# A minibinder against a HepT-like domain-containing protein

The target is a HepT-like domain-containing protein from unclassified Boseongicola.

Target sequence: MRINSPDPLFSRINASLLRINDDLSHAKAIREAMKDVKSDLIMSGLDDSIGPSLHNVFCGIEDILGDIAETVDGEKPFGGGWHSKLLDQMSHPTSLRPAVIENDEELRDLMRFRHVFRKTYGKPLRHEEILARLTVTDETILPNPLSALQVFRSFLETSTQETSTESNESESATPP

Starting binder sequence: SEEELEALILGEFMTPQETEDRKNSLRAQTRSKGYSEENVEELVAIIMKALAKEYYKELLRRRARQ

Predicted complex (target, then binder):
Amino acid sequence: MRINSPDPLFSRINASLLRINDDLSHAKAIREAMKDVKSDLIMSGLDDSIGPSLHNVFCGIEDILGDIAETVDGEKPFGGGWHSKLLDQMSHPTSLRPAVIENDEELRDLMRFRHVFRKTYGKPLRHEEILARLTVTDETILPNPLSALQVFRSFLETSTQETSTESNESESATPP
Amino acid sequence: SEEELEALILGEFMTPQETEDRKNSLRAQTRSKGYSEENVEELVAIIMKALAKEYYKELLRRRARQ
């Protein structure tokens, strides 16, 4: 393997998407295991493990968007309301990149308040609430943003290949 | 054994170090919630077994694509 100039952003997005998928799979695996659990104490422990996994999914999405904002756009939002500003920024194209995601109010709310997957006002969520949130998150909220992030990753891959091609053309700029 | 099969399935997706790191993270998370050490180990075992089942489904999907 030669040391090319790989796009570090592409690598970070790949790693983050793998981690997001792993956290979501982990939460869904726990939901399946619950079907065989008889102990209320063990069931509570499984309930306690789903929330952190869902929290990490949304942290991963935020990290990807922040990395794109810093790397491609040159700055990400700061100060009050920065989560909403980041989603606004990422939902519009620039001269440097297409829109990364769609502006979705349910996603916006969950990214701002993602700790609610673990507790509300210091109280753990009830079993039924945790399962309902996992189902809505997995089936309704996440499909569009995750698909959009995969598409944007493909855009970066194509842009990296075009940059390499332009470099090769520059090398042959003086034909005899 | 079931444990050997579980380890083989997990090994298709994680290095041994990554597997141990995952278990230790689960132990720390579970301990922080106040569970006894016996219940911590039981929960970790249940979760890791569930994860292996999900990975087994992925292995079957990979074979179907070949």

All structures and binding effects described here are computed, not measured.

## Contacts with target P52 and L46

The first step changes the binder's Q to F at position 29, in helix 2, and I to L at position 46, in helix 3. Following these mutations, the complex is predicted to be about as stable as with the template, meaning the best design so far. Q29 packs against target P52, and the broader F29 also covers target D48 and S49. Meanwhile, position 46 gives up its packing on target L46. A gain and a loss may cancel, and the template stays unchanged.

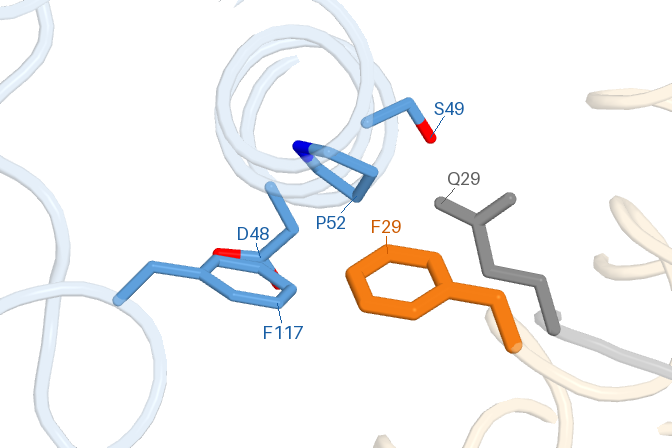
Q to F at position 29 near target D48, S49 and P52, with the old side chain in gray, the new one in orange and target residues in blue. Each close-up shows one of several predicted models, with close polar atoms joined by dashes; the text follows the consensus of the predictions, so the two can differ.

The second step makes I to L at position 46 alone. As a result, predicted affinity falls. Isoleucine rests on target L46, whereas leucine only grazes target A33, V37 and I42. The isomers branch at different carbons, so shape probably matters here as well as hydrophobicity. The result also suggests that F29 was compensating in the first step.

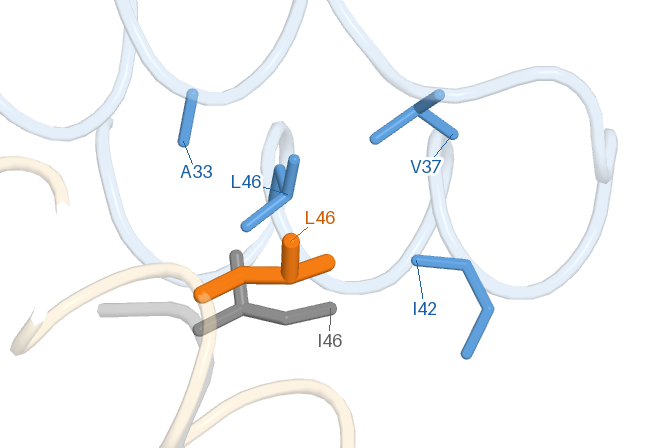
I to L at position 46, with target A33, V37, I42 and L46.

## Helix 3 along target S25 to I30

The third step introduces I to M at position 47 and E to Q at position 54, both in helix 3. Engineered into the template, these mutations tighten predicted binding. I47 packs against target I30 and L46, while the flexible M47 keeps I30 and adds a backbone-mediated hydrogen bond with target H26. Q54 drops the negative charge and extends its packing from target A29 to S25. Binder A50 also gains contact with target I30. Either mutation could be responsible, and both enter the template.

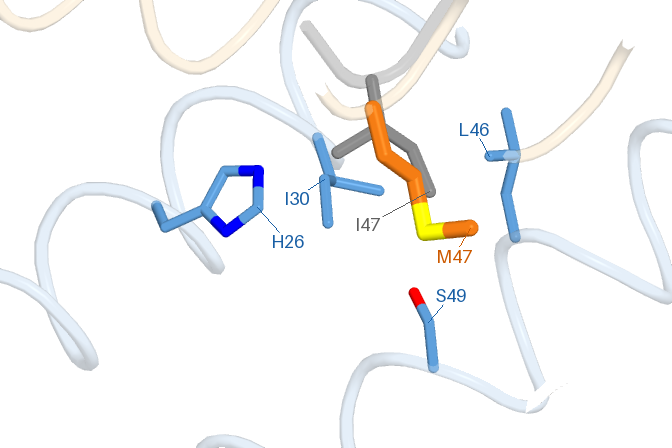
I to M at position 47, with target H26, I30, L46 and S49.

The fourth step changes A to G at position 50, in helix 3. Following this mutation, the modelled complex is much less stable. The alanine methyl group sits against target A29 and I30, but glycine only brushes target A29 and A33. Hydrogen bonds from binder R22 to target H26 and from binder Y35 to the backbone of target S44 also disappear. Glycine probably leaves a gap and makes the helix more flexible, so A50 stays.

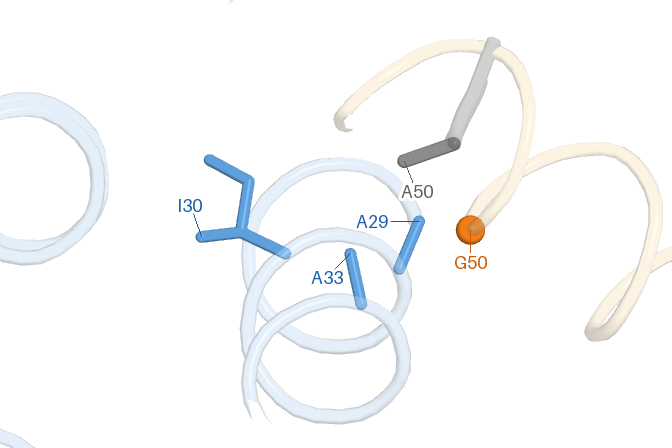
A to G at position 50, with target A29, I30 and A33.

## Helix 2 at target D22 and P52

The fifth step combines R to Y at position 22 with Q to H at position 29, both in helix 2. As a result, much of the predicted affinity is lost. In the template, R22 forms a salt bridge with target D22 and a hydrogen bond with target H26, while Q29 touches target P52. The variant cannot be placed reliably on the target, so its contacts are unknown. Uncharged tyrosine cannot form a salt bridge, a plausible cause, though histidine may contribute.

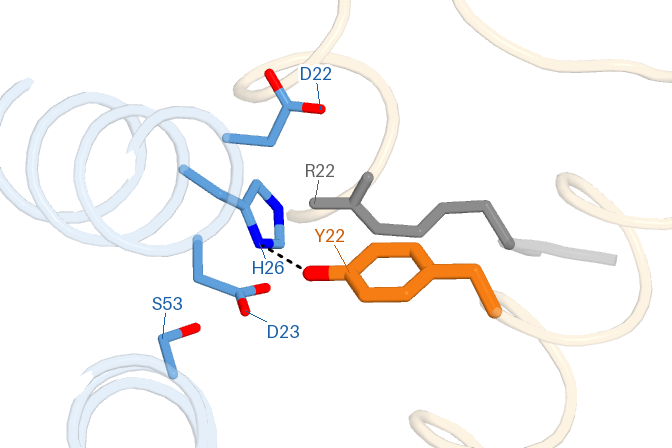
R to Y at position 22, with target D22, D23, H26 and S53.

## The target-facing side of helix 3

The sixth step changes Q to V at position 54. Engineered into the template, this mutation greatly tightens predicted binding. Glutamine packs against target S25 and A29, and valine keeps only S25, so the contacts do not explain the gain. One possibility is that a compact, nonpolar side chain settles here more cheaply than a long amide, which must shed water and give up mobility. V54 joins M47 in the template.

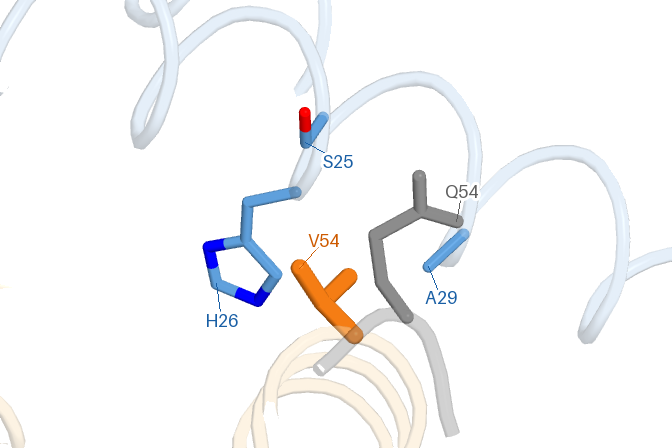
Q to V at position 54, with target S25, H26 and A29.

The seventh step makes I to L at position 46 in this updated template. Following the mutation, the complex is predicted to be far less stable. Leucine again leaves target L46, making only glancing contact with target A33, D36, V37 and I42. Binder A50 loses target I30, and binder V54 shifts from target S25 to A29, suggesting that the poorer fit is felt along the helix. I46 is retained.

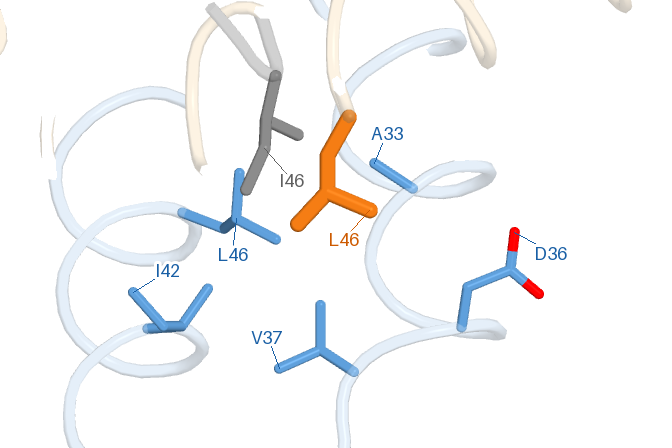
I to L at position 46, with target A33, D36, V37, I42 and L46.

The eighth step pairs N to S at position 39 with A to L at position 50, both in helix 3. As a result, computed affinity drops sharply, and no dependable binding arrangement emerges. N39 lies only loosely against target L41 and I42, whereas A50 packs directly on target A29 and I30. Crowding by the larger leucine is a likely explanation, although this step does not separate the mutations.

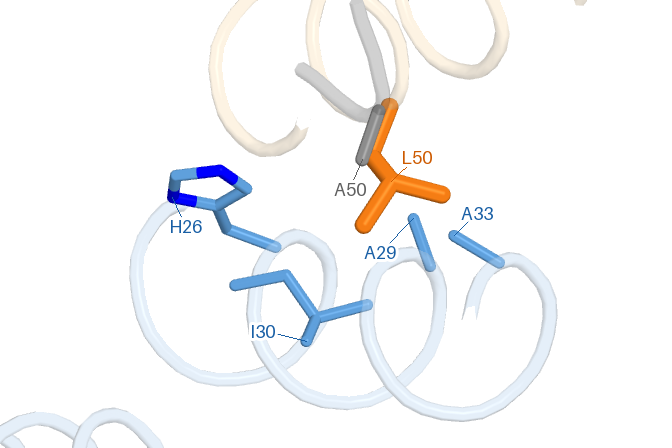
A to L at position 50, laid onto the earlier design's pose, with target H26, A29, I30 and A33.

## The binder loop and helix 3

The ninth step changes Y to I at position 35, in the loop before helix 3, and L to F at position 51, within that helix. Engineered into the template, the pair greatly loosens predicted binding and leaves the binder's placement uncertain. Y35 packs against target L41 and G45 and hydrogen-bonds to target D48 and the backbone of S44 and G45. Isoleucine has neither its ring nor its hydroxyl. Phenylalanine may also be too bulky where L51 meets target H26.

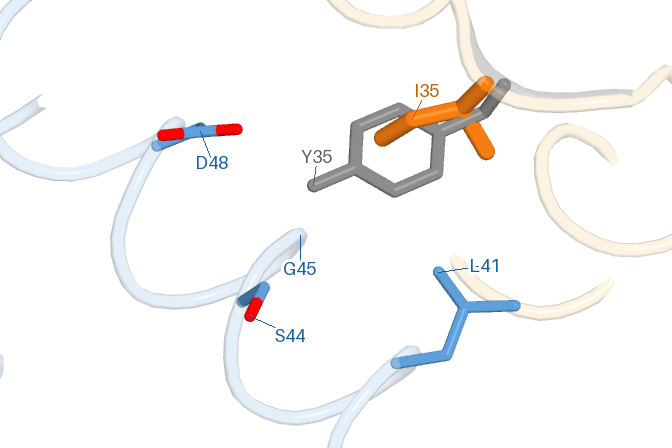
Y to I at position 35, laid onto the earlier design's pose, with target L41, S44, G45 and D48.

The tenth step introduces I to Q at position 46 and V to Y at position 54. Following these mutations, the modelled complex is much less stable. Polar Q46 trades target L46 for I42, while Y54 reaches beyond target S25 to K28 and A29. Binder K57 gains a salt bridge with target E32, and binder N39 packs against target L41. However, binder R22 loses its hydrogen bond to target H26, and binder Y35 loses both its bond to target S44 and its packing on target G45. The new contacts apparently do not repay these losses, and the template stands.

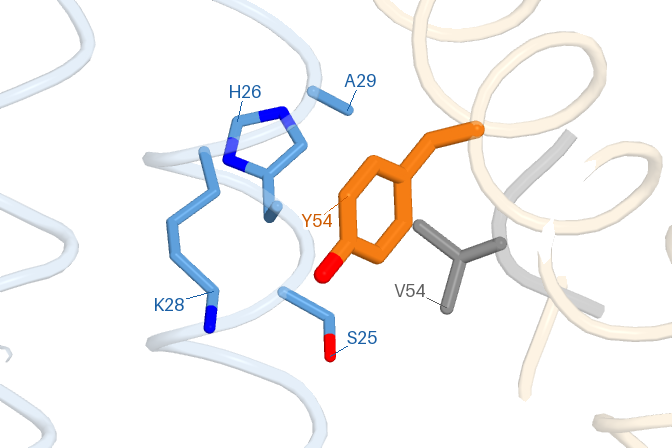
V to Y at position 54, with target S25, H26, K28 and A29.

## Contacts with target D22 and L46

The eleventh step combines R to K at position 22 with I to Q at position 46. As a result, predicted affinity falls steeply, with no trustworthy model of the complex. Lysine keeps the positive charge but lacks the broad guanidinium group that suits arginine to engaging target D22 and H26 together. Glutamine again replaces the hydrophobic partner of target L46, so the loss cannot be assigned to lysine alone.

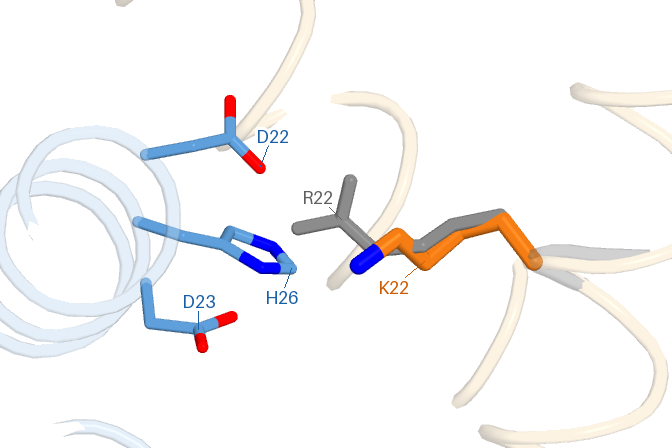
R to K at position 22, laid onto the earlier design's pose, with target D22, D23 and H26.

The twelfth step changes L to K at position 43, in helix 3. Engineered into the template, this mutation severely loosens predicted binding, and the binder finds no well-defined position. L43 nestles against target I42, G45 and L46. Lysine would probably bury a charge on this nonpolar patch, paying to shed its water with little in return.

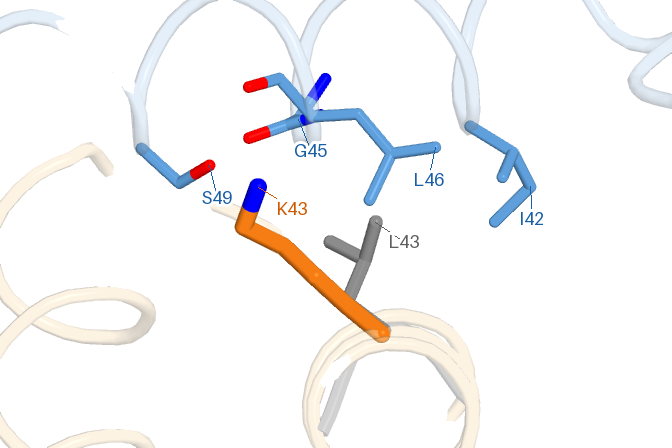
L to K at position 43, laid onto the earlier design's pose, with target I42, G45, L46 and S49.

## The surfaces around target I30 and P52

The thirteenth step changes A to V at position 50. Following this mutation, the complex is predicted to be far less stable, and its geometry is uncertain. Valine is bulkier than alanine and less favorable in a helix. Taken with the glycine and leucine variants, this suggests that the space against target A29 and I30 suits a methyl group and little more.

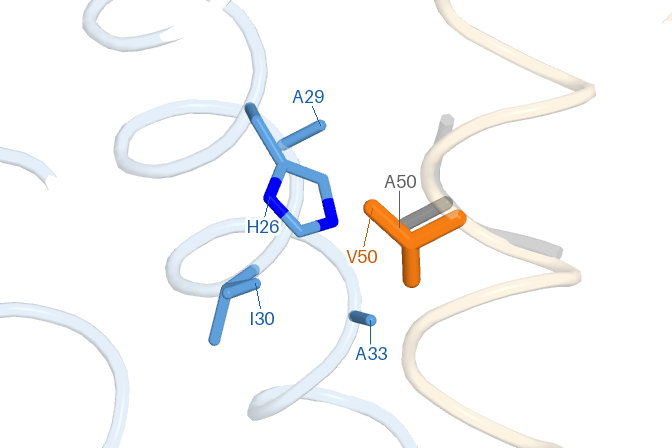
A to V at position 50, with target H26, A29, I30 and A33.

The fourteenth step makes Q to D at position 29 and S to T at position 32, both in helix 2. As a result, expected affinity is greatly reduced, and no reliable bound structure is obtained. S32 has no persistent target contact, while Q29 rests on target P52. The shorter aspartate may lose that packing and bring a negative charge near target D48. Threonine could also strain the helix, so the cause remains open.

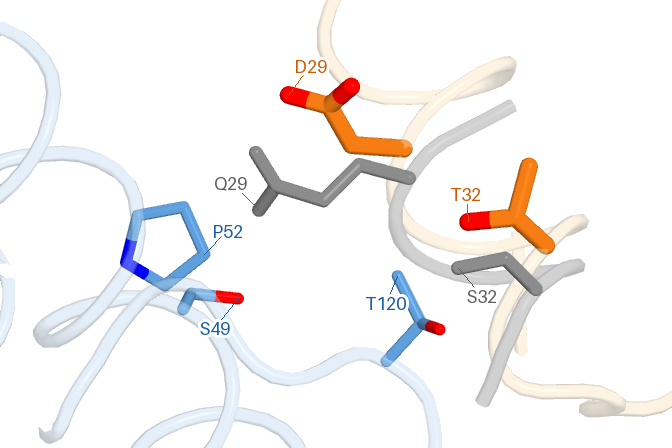
Q to D at position 29 and S to T at position 32, with target S49, P52 and T120.

The fifteenth step changes M to V at position 47. Engineered into the template, this mutation greatly loosens predicted binding and leaves no clear docking arrangement. M47 packs on target I30 and hydrogen-bonds with target H26. The isoleucine originally here also reaches I30, so branching alone is an unlikely explanation. Valine may simply be too short.

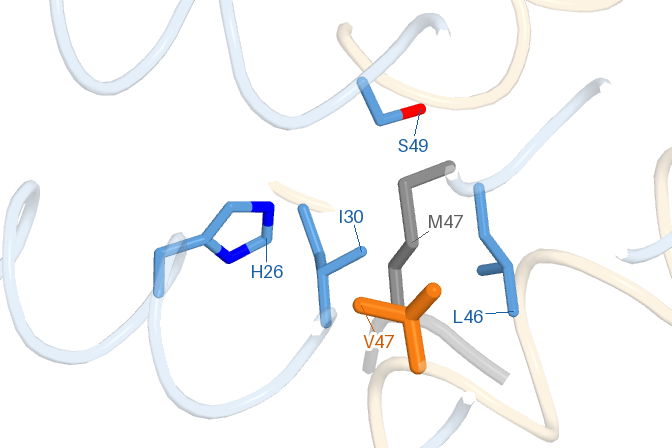
M to V at position 47, with target H26, I30, L46 and S49.

The sixteenth step changes A to P at position 50 and L to V at position 51. Following these mutations, the modelled complex is much less stable, and the binder cannot be positioned with confidence. Proline lacks a backbone amide hydrogen and probably distorts helix 3 where it meets target A29 and I30. Valine may also fall short of target H26, which L51 touches. Neither mutation is kept.

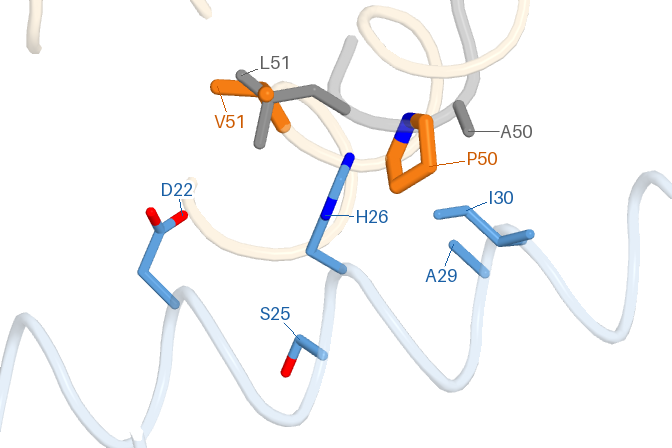
A to P at position 50 and L to V at position 51, with target D22, S25, H26, A29 and I30.

## What the target wants from a binder

The best design is the template from the sixth step, which differs from the start by I to M at position 47 and E to V at position 54. It is predicted to bind far better, with a confidently modelled interface.

Final binder sequence: SEEELEALILGEFMTPQETEDRKNSLRAQTRSKGYSEENVEELVAIMMKALAKVYYKELLRRRARQ

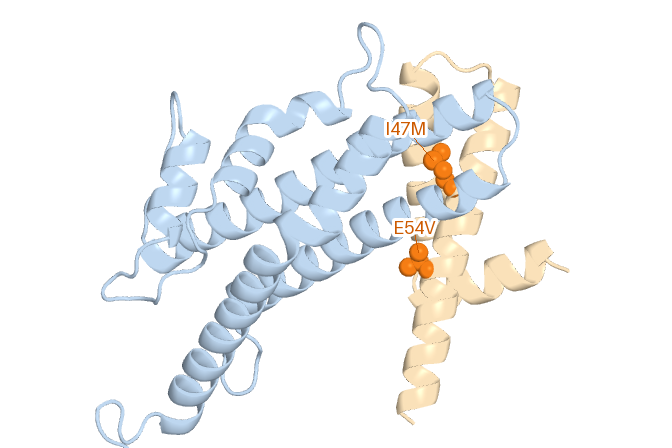
The whole final complex, with the target in pale blue, the binder in pale orange and the side chains that differ from the start as orange spheres.

The predictions favor a closely fitted, nonpolar face on the binder's helix 3. This means leucine at position 43 against target I42, G45 and L46, isoleucine at 46 against target L46, and a side chain with methionine's reach at 47 against target I30. Position 50 suits alanine against target A29 and I30, and position 54 suits compact valine beside target S25.

Around this face, the favored design keeps R22 for target D22 and H26, Y35 for target L41, S44, G45 and D48, Q29 for target P52, and L51 for target H26. These preferences are less certain because the positions are changed only in pairs, and phenylalanine appears acceptable at 29. Binder K33, E42 and Y55 contact target D48, I42 and D22, respectively, but remain untested.

The predictions argue against a positive charge at position 43, leucine or probably glutamine at 46, a shortened side chain at 47, and anything smaller or larger than alanine at 50. At this site, they favor side chains that fit the existing packing over those that merely touch more of the target.